# Fitting a nanobody to an immunity protein, one swap at a time

The target is an Immunity protein 35 domain-containing protein from bacteria, and the binder is a nanobody, a single antibody domain that reaches its target mainly through three loops, CDR1, CDR2 and CDR3. Each step below makes one or more swaps in the best design so far, the incumbent. Structures and binding effects alike are computed predictions here; nothing has been measured at the bench.

Target sequence: MEYEVAKQRVHKFINDRFDSDDELIIEDEGIIETDFGWVFPYDSKKFLESGELIYASVGNAPIIFDNRDESIHITGTAHDVDYYINQHQEYYNPQS

Starting nanobody: EVQLVESGGGLVQAGGSLRLSCVASGITDGLKHMAWYRQPPGNERDWVATILYERTFYADSVKGRFTVSRDNAKNTLYLQMNSLEPEDTATYYCWDLYYGIWGQGTLVTVSS

The two are predicted to dock like this:
């Protein structure tokens, strides 16, 4: 799957799945390319455009897109992102 | 454990300058989303500045006078405050948005 298509699918996923007063958008500067796909951090559009904490999302863990099977996975905020990438690589088996 | 410690506050005359520091410990992937807030005596905590990667944002009341920056080699967030006014008197806090934590604050007093 092309990067832009994967990004659009994650954008739809976060806005369909999470209850937010504002549109959620991917923070481009934080996108990580991995062997299996990408990691997409996100926050509210109002926060990313204003920097004001009152608009910031809570519990907005980065999203893994696994390009091997086009699956979408929610990470966490208790560890740095590399922890979740390594955990995904070690324990997730793509469907084929 | 992630901790934030502010320093650099003190008493300064109006028109003066101070540089605040916020040293983070327990963060291994760099300071990405950080902010400065302030709480004037008897008032609520007000937003001052935010840094998101390379982008910076400022409250209107401090634009042109305050500059936020960071040094990821030292895990330190800075707030350079110039042309200080008595209205800038407050306890200043740094905030890490990813871990959702505050520092304990550093007091800035600006005398007229």
């Amino acid at each position: 799957m092309e990067y832009e298509v994967a990004k659009q699918r994650v954008h739809k996923f976060i806005n369909d799945r999470f209850d937010s007063d504002d549109e959620l958008i991917i923070e481009d500067e934080g996108i990580i390319e991995t062997d299996f796909g990408w990691v997409f951090p996100y926050d509210s559009k109002k926060f990313l455009e204003s920097g004001e904490l009152i608009y910031a999302s809570v519990g907005n863990a980065p999203i893994i897109f696994d390009n091997r099977d086009e699956s979408i996975h929610i990470t966490g905020t208790a560890h740095d992102v590399d922890y979740y990438i390594n955990q995904h690589q070690e324990y997730y088996n793509p469907q084929s | 454990e992630v901790q934030l410690v502010e320093s650099g506050g003190g008493l300064v005359q109006a028109g003066g300058s101070l540089r605040l520091s916020c040293v983070a410990s327990g963060i291994t992937d760099g300071l990405k989303h950080m902010a400065w807030y302030r709480q004037p005596p008897g008032n609520e905590r007000d937003w001052v500045a935010t840094i998101l990667y390379e982008r910076t944002f400022y409250a209107d009341s401090v634009k042109g006078r305050f500059t936020v920056s960071r040094d990821n080699a030292k895990n330190t967030l800075y707030l350079q405050m110039n042309s200080l006014e008595p209205e800038d008197t407050a306890t200043y806090y740094c905030w890490d948005l990813y871990y959702g934590i505050w520092g304990q604050g550093t007091l800035v007093t600006v005398s007229s």

Residues are numbered sequentially along each chain, not by an antibody scheme.

## How the starting design sits

CDR2 covers most ground. Its Y53 lies against the target's E27, E29 and G30, while R55 forms salt bridges with the same two glutamates. L52 rests on the target's F47 and L48, and T50 and F57 cover the stretch around G51. In CDR3, W95 and L97 meet the target's L53, and Y98 hydrogen-bonds to the backbone of H79. In CDR1, H33 reaches the target's E27, while D29 sits close to D80, acid beside acid.

## CDR2 over the target's helices

Step 1 combines T50N + F57I. T50 hydrogen-bonds through its side chain to the backbone of the target's G51, and F57 lies across E49, S50 and G51. The pair is computed to be strongly unfavorable, so the starting design remains the incumbent. The model settles on no reliable placement for either new residue. One inference is that isoleucine covers less of this surface than the broad ring of phenylalanine, but the swaps are not separated.

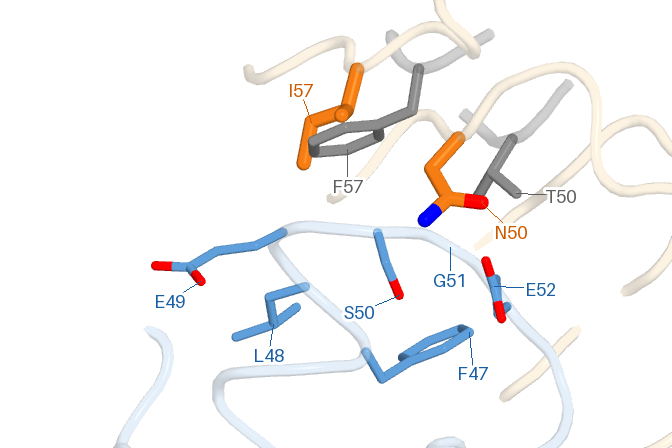
Binder swaps T50N and F57I near the target's F47 to E52, with old side chains gray, new ones orange and target residues blue. These views use one predicted model apiece and draw its polar contacts as dashes; the text follows the consensus of the predictions, so the two can differ.

Step 2 tries Y53W + R55D. Y53 offers an aromatic face to the target's E27, E29 and G30; R55 pairs its positive charge with both glutamates and also hydrogen-bonds to the backbone of L48. The modelled interaction gets plainly weaker, and the incumbent stays. The new contacts cannot be read with confidence, but an aspartate at 55 would put negative charge near the target's glutamates, a likely source of repulsion. What tryptophan does alone stays unknown.

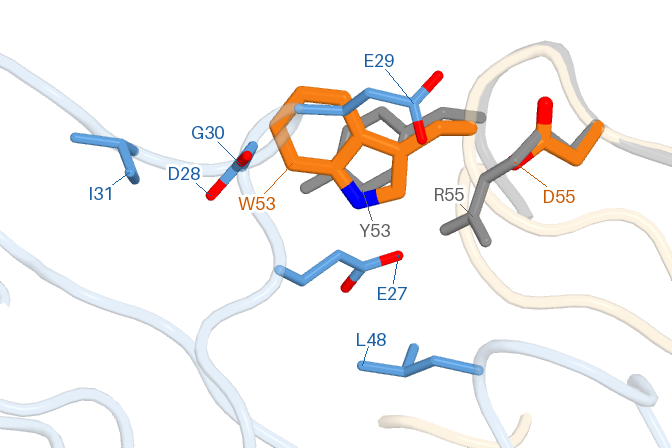
Binder swaps Y53W and R55D laid onto the earlier pose, near the target's E27, E29, G30 and L48.

Step 3 pairs L52F + Y98F, one swap in CDR2 and one in CDR3. L52 rests on the target's F47 and L48, while the side chain of Y98 hydrogen-bonds to the backbone of H79. The modelled interaction gets much weaker, and the incumbent is kept. No trustworthy placement emerges for either phenylalanine. The larger ring at 52 may be crowded where leucine fits, though the result could equally come from position 98.

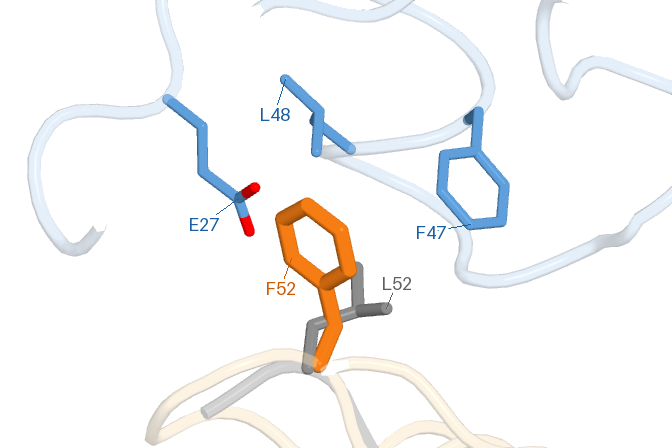
Binder swap L52F laid onto the earlier pose, near the target's E27, F47 and L48.

## CDR1, CDR3 and the loop at D80

Step 4 moves to CDR1 with T28M + D29L. T28 hydrogen-bonds to the target's D80, and D29 touches that same aspartate despite the matching charge. The change is computed to be neutral, so the incumbent is not replaced. M28 finds no lasting partner on the target, while L29 still rests against D80. Relief from the like charges may be offset by the lost hydrogen bond.

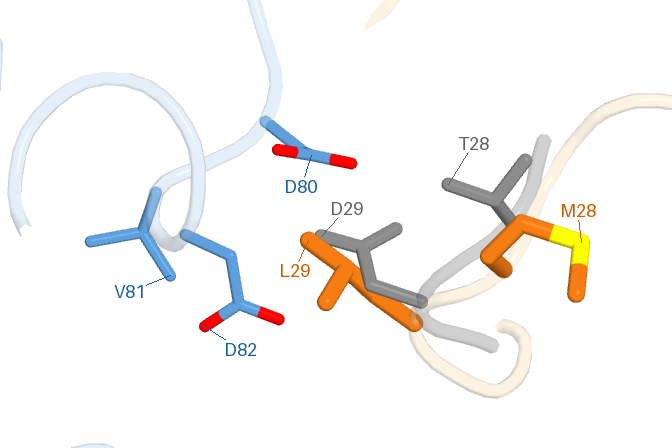
Binder swaps T28M and D29L near the target's D80, V81 and D82.

Step 5 spans all three loops: H33R + F57Y + Y98F. H33 hydrogen-bonds to the target's E27, F57 covers E49 to G51, and Y98 holds the backbone of H79. Together the swaps are computed to be strongly unfavorable, and the incumbent stands. The model gives no dependable view of the new side chains. An arginine facing E27 looks sensible on charge alone, so the contacts do not explain this result.

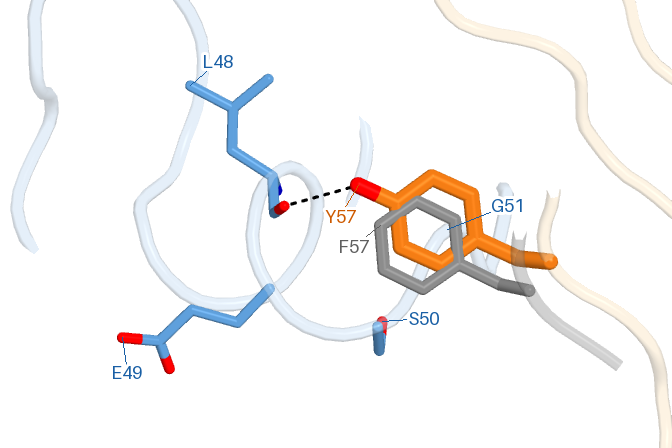
Binder swap F57Y near the target's L48, E49, S50 and G51.

Step 6 tests D29N + Y98P. D29 crowds the target's D80 with like charge, and Y98 makes its hydrogen bond to the backbone of H79. This pair is computed to be favorable, a plain gain, and becomes the new incumbent. N29 now hydrogen-bonds to D80, whereas P98 has no stable contact and the framework residue Y37 loses its touch on the target's L53. Asparagine plausibly helps by removing the charge while staying polar, but proline's share cannot be isolated.

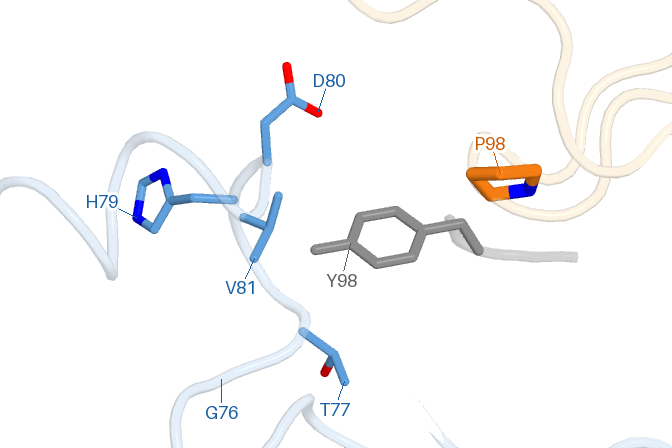
Binder swap Y98P near the target's T77, H79 and D80.

## The helix edge, from F47 to G51, and nearby D43

Step 7 makes F57R + Y99Q. F57 still covers the target's E49, S50 and G51, and Y99, in CDR3, hydrogen-bonds to D80. The modelled interaction gets much weaker, leaving the incumbent in place. Neither new residue is placed reliably. Glutamine lacks the aromatic ring of tyrosine, but nothing here shows which swap does the damage.

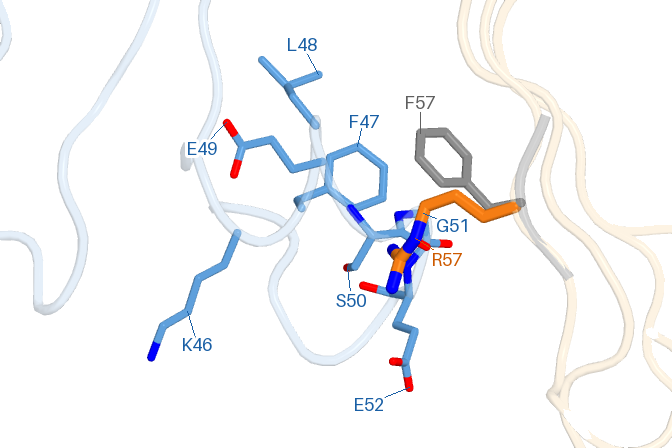
Binder swap F57R laid onto the earlier pose, near the target's L48, E49, S50 and G51.

Step 8 turns to H33E + Y53H. H33 hydrogen-bonds to the target's E27, and Y53 spreads over E27, E29 and G30. The pair is computed to be strongly unfavorable and is not carried forward. Its contacts are too uncertain to interpret, yet a glutamate at 33 would face the target's E27 with the same charge, so repulsion is a reasonable inference.

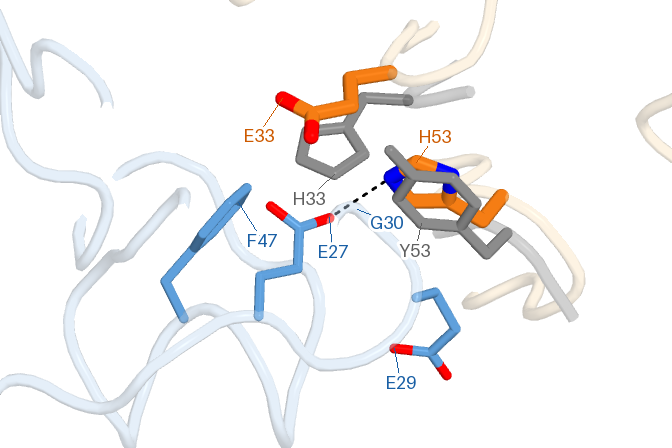
Binder swaps H33E and Y53H near the target's E27, E29, G30 and F47.

Step 9 brings R55T + L97R. R55 forms salt bridges with the target's E27 and E29, and L97 rests on F47 and L53. The modelled interaction is essentially unchanged, so the incumbent stays. Beneath that flat result, the whole pose shifts. R97 forms a salt bridge with the target's D43, hydrogen-bonds to the backbone of A56 and lies along F47 and N60; T55 keeps a hydrogen bond to E29. Contacts from H33 to E27 and from T50 to G51 disappear. New attraction at D43 may be balancing the losses elsewhere.

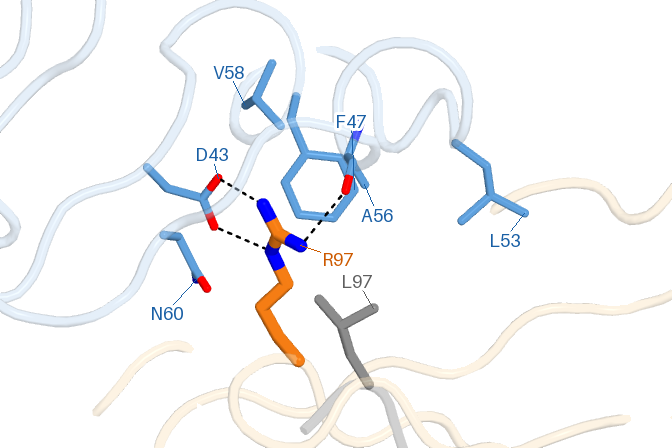
Binder swap L97R near the target's D43, F47, A56 and N60.

Step 10 joins F57R + L97R + Y99Q, the swaps of step 7 with one added. The old residues touch E49 to G51 (F57), F47 and L53 (L97), and D80 (Y99), all on the target. The trio is computed to be favorable, plainly so, and takes over as incumbent. The pose shifts again: R97 pairs with D43 and also reaches the backbone of A56 and V58, R57 hydrogen-bonds to the backbone of L48 and E49, and Q99 only grazes T77 and A78. Because step 7 lacked just L97R, that swap accounts for the turnaround in this setting, probably through its charge pairing with D43.

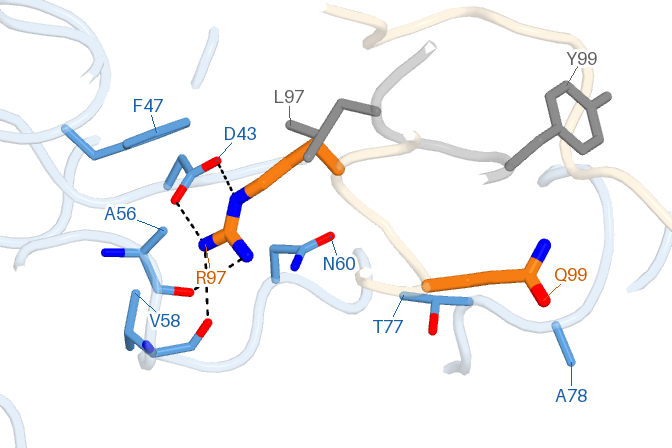
Binder swaps L97R and Y99Q near the target's D43, F47, A56, V58 and T77.

## The acidic patch and the new anchors

Step 11 applies Y53E + R57L + P98K. Y53 lies over the target's E27, E29 and G30, R57 holds the backbone of L48 and E49, and P98, in the shifted pose, hydrogen-bonds to T77 through its own backbone. The modelled interaction gets much weaker, and the incumbent survives. The replacements have no reliable placement. A likely contributor is E53, an acid set beside the target's acids.

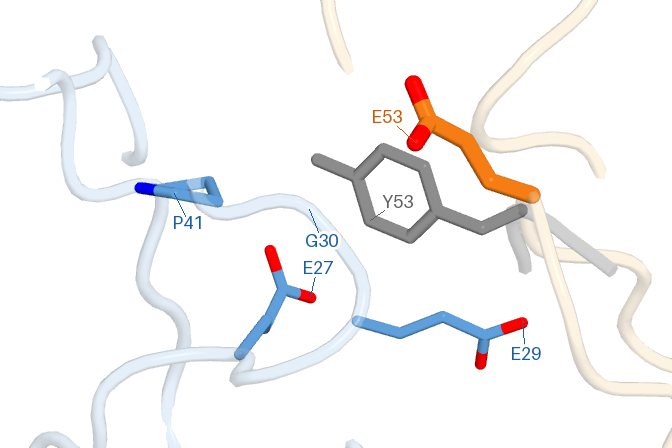
Binder swap Y53E laid onto the earlier pose, near the target's E27, E29, G30 and P41.

Step 12 swaps K32H + R97S. K32 forms a salt bridge with the target's D80, and R97 one with D43. The result is computed to be strongly unfavorable, so both old residues stay. The model cannot place the new ones confidently. Serine is short and uncharged, so it cannot replace arginine's salt bridge, although K32H may also contribute.

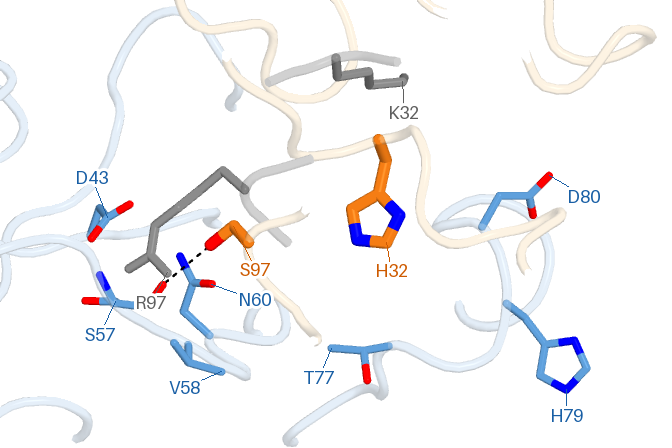
Binder swaps K32H and R97S near the target's D43, N60, T77 and D80.

Step 13 tries E54L + R97Y. E54 hydrogen-bonds to the target's E29 through its own backbone; R97 is the partner of D43. Again the modelled interaction gets much weaker, and the incumbent holds. The new contacts are unclear. Tyrosine has size but no positive charge to offer D43, which may matter more here than the change at 54.

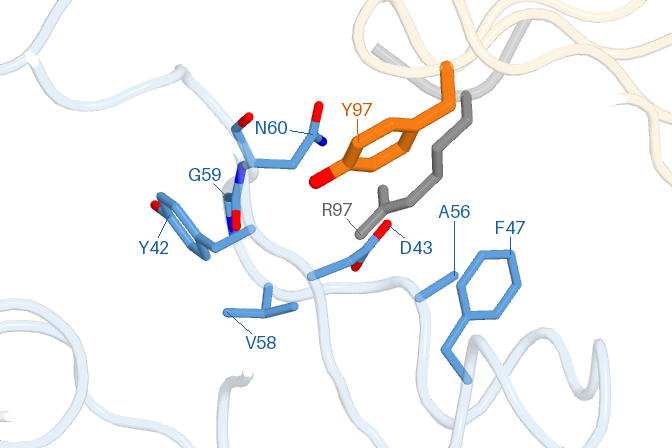
Binder swap R97Y laid onto the earlier pose, near the target's D43, F47, A56 and N60.

Step 14 pairs Y53D + P98T. Y53 covers the target's E27, E29 and G30, and P98 touches T77. The pair is computed to be strongly unfavorable and is dropped. No clear placement is available, but aspartate at 53 raises the same concern as glutamate did: negative charge facing negative charge.

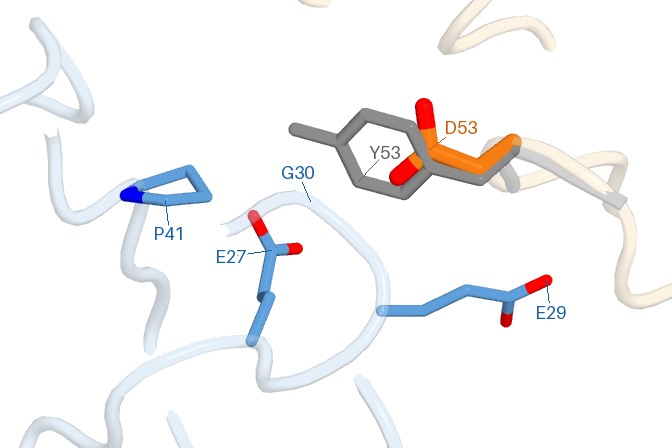
Binder swap Y53D laid onto the earlier pose, near the target's E27, E29, G30 and P41.

Step 15 makes Y53F + R55T. Y53 touches the target's E27, E29 and G30 by packing alone, and R55 now has a salt bridge only with E29. The modelled interaction gets plainly stronger, giving a new incumbent. F53 keeps those neighbors and adds P41, while T55 hydrogen-bonds to E29. Phenylalanine preserves the aromatic surface without the polar hydroxyl, a plausible benefit, though the two swaps share the credit.

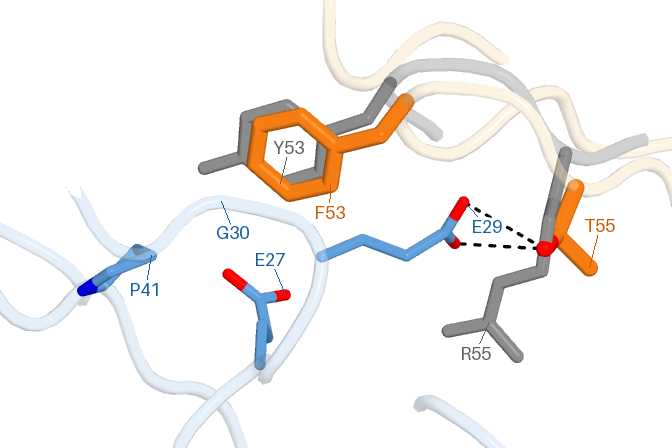
Binder swaps Y53F and R55T near the target's E27, E29, G30 and P41.

Step 16 tests L52A + F53I + R57K. L52 now rests on the target's E27, F53 spans E27 to P41, and R57 holds the backbone of L48 and E49. The trio is computed to be strongly unfavorable, and the incumbent remains. I53 keeps its neighbors, but A52 and K57 make only fleeting contact, and T55 loses its bond to E29. H33 regains E27, without rescuing the design. The smaller side chain at 52 and the weaker hold at 57 are likely contributors.

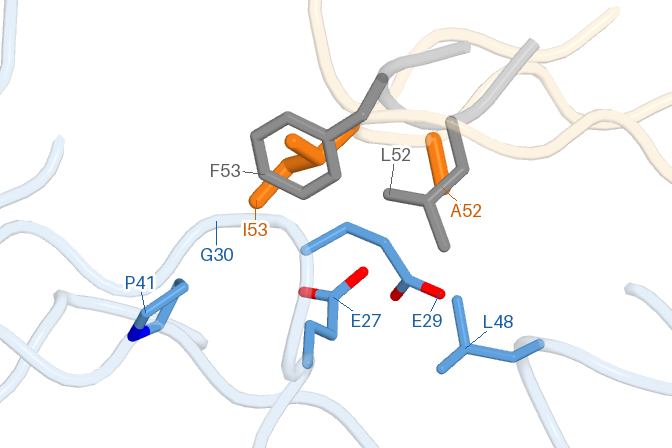
Binder swaps L52A and F53I near the target's E27, E29, G30, P41 and L48.

The overall best is therefore the design from step 15, which carries D29N, Y53F, R55T, F57R, L97R, Y98P and Y99Q. Its predicted binding is far stronger than that of the start.

Final nanobody: EVQLVESGGGLVQAGGSLRLSCVASGITNGLKHMAWYRQPPGNERDWVATILFETTRYADSVKGRFTVSRDNAKNTLYLQMNSLEPEDTATYYCWDRPQGIWGQGTLVTVSS

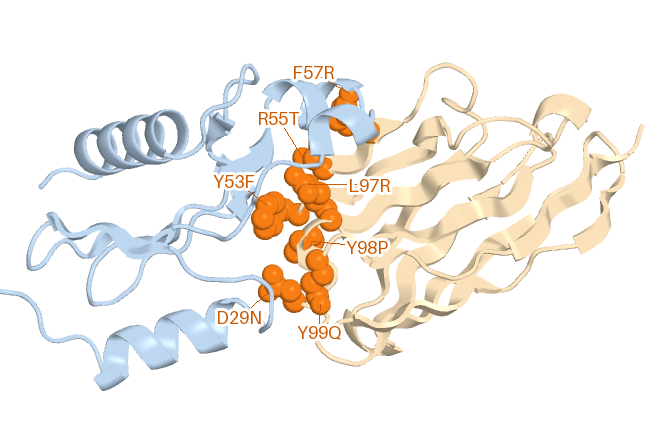
The whole final complex, with the target pale blue, the binder pale orange and the side chains that differ from the start shown as orange spheres.

## What this target wants from a binder

The predictions favor a positive charge at binder position 97, where arginine meets the target's D43 and nearby backbone. This is the best-isolated lesson, and serine and tyrosine both fare badly there, each alongside another swap.

At 53, they favor an aromatic, uncharged side chain over the target's E27, E29, G30 and P41. Phenylalanine does well together with T55; acids are the clearest thing to avoid. At 55, a small polar threonine can serve E29, while aspartate appears in a weaker design.

Arginine at 57 suits the backbone of L48 and E49, but only when R97 is present. Leucine at 52 seems well sized, since larger and smaller replacements both appear in losing combinations.

Near D80, the predictions favor keeping K32 and using asparagine rather than aspartate at 29. Proline at 98 belongs to the winning background, but its own contribution is unresolved. Across the site, the safest reading is to answer the target's acids with positive or neutral polar groups, keep aromatic cover at 53, and avoid adding more negative charge.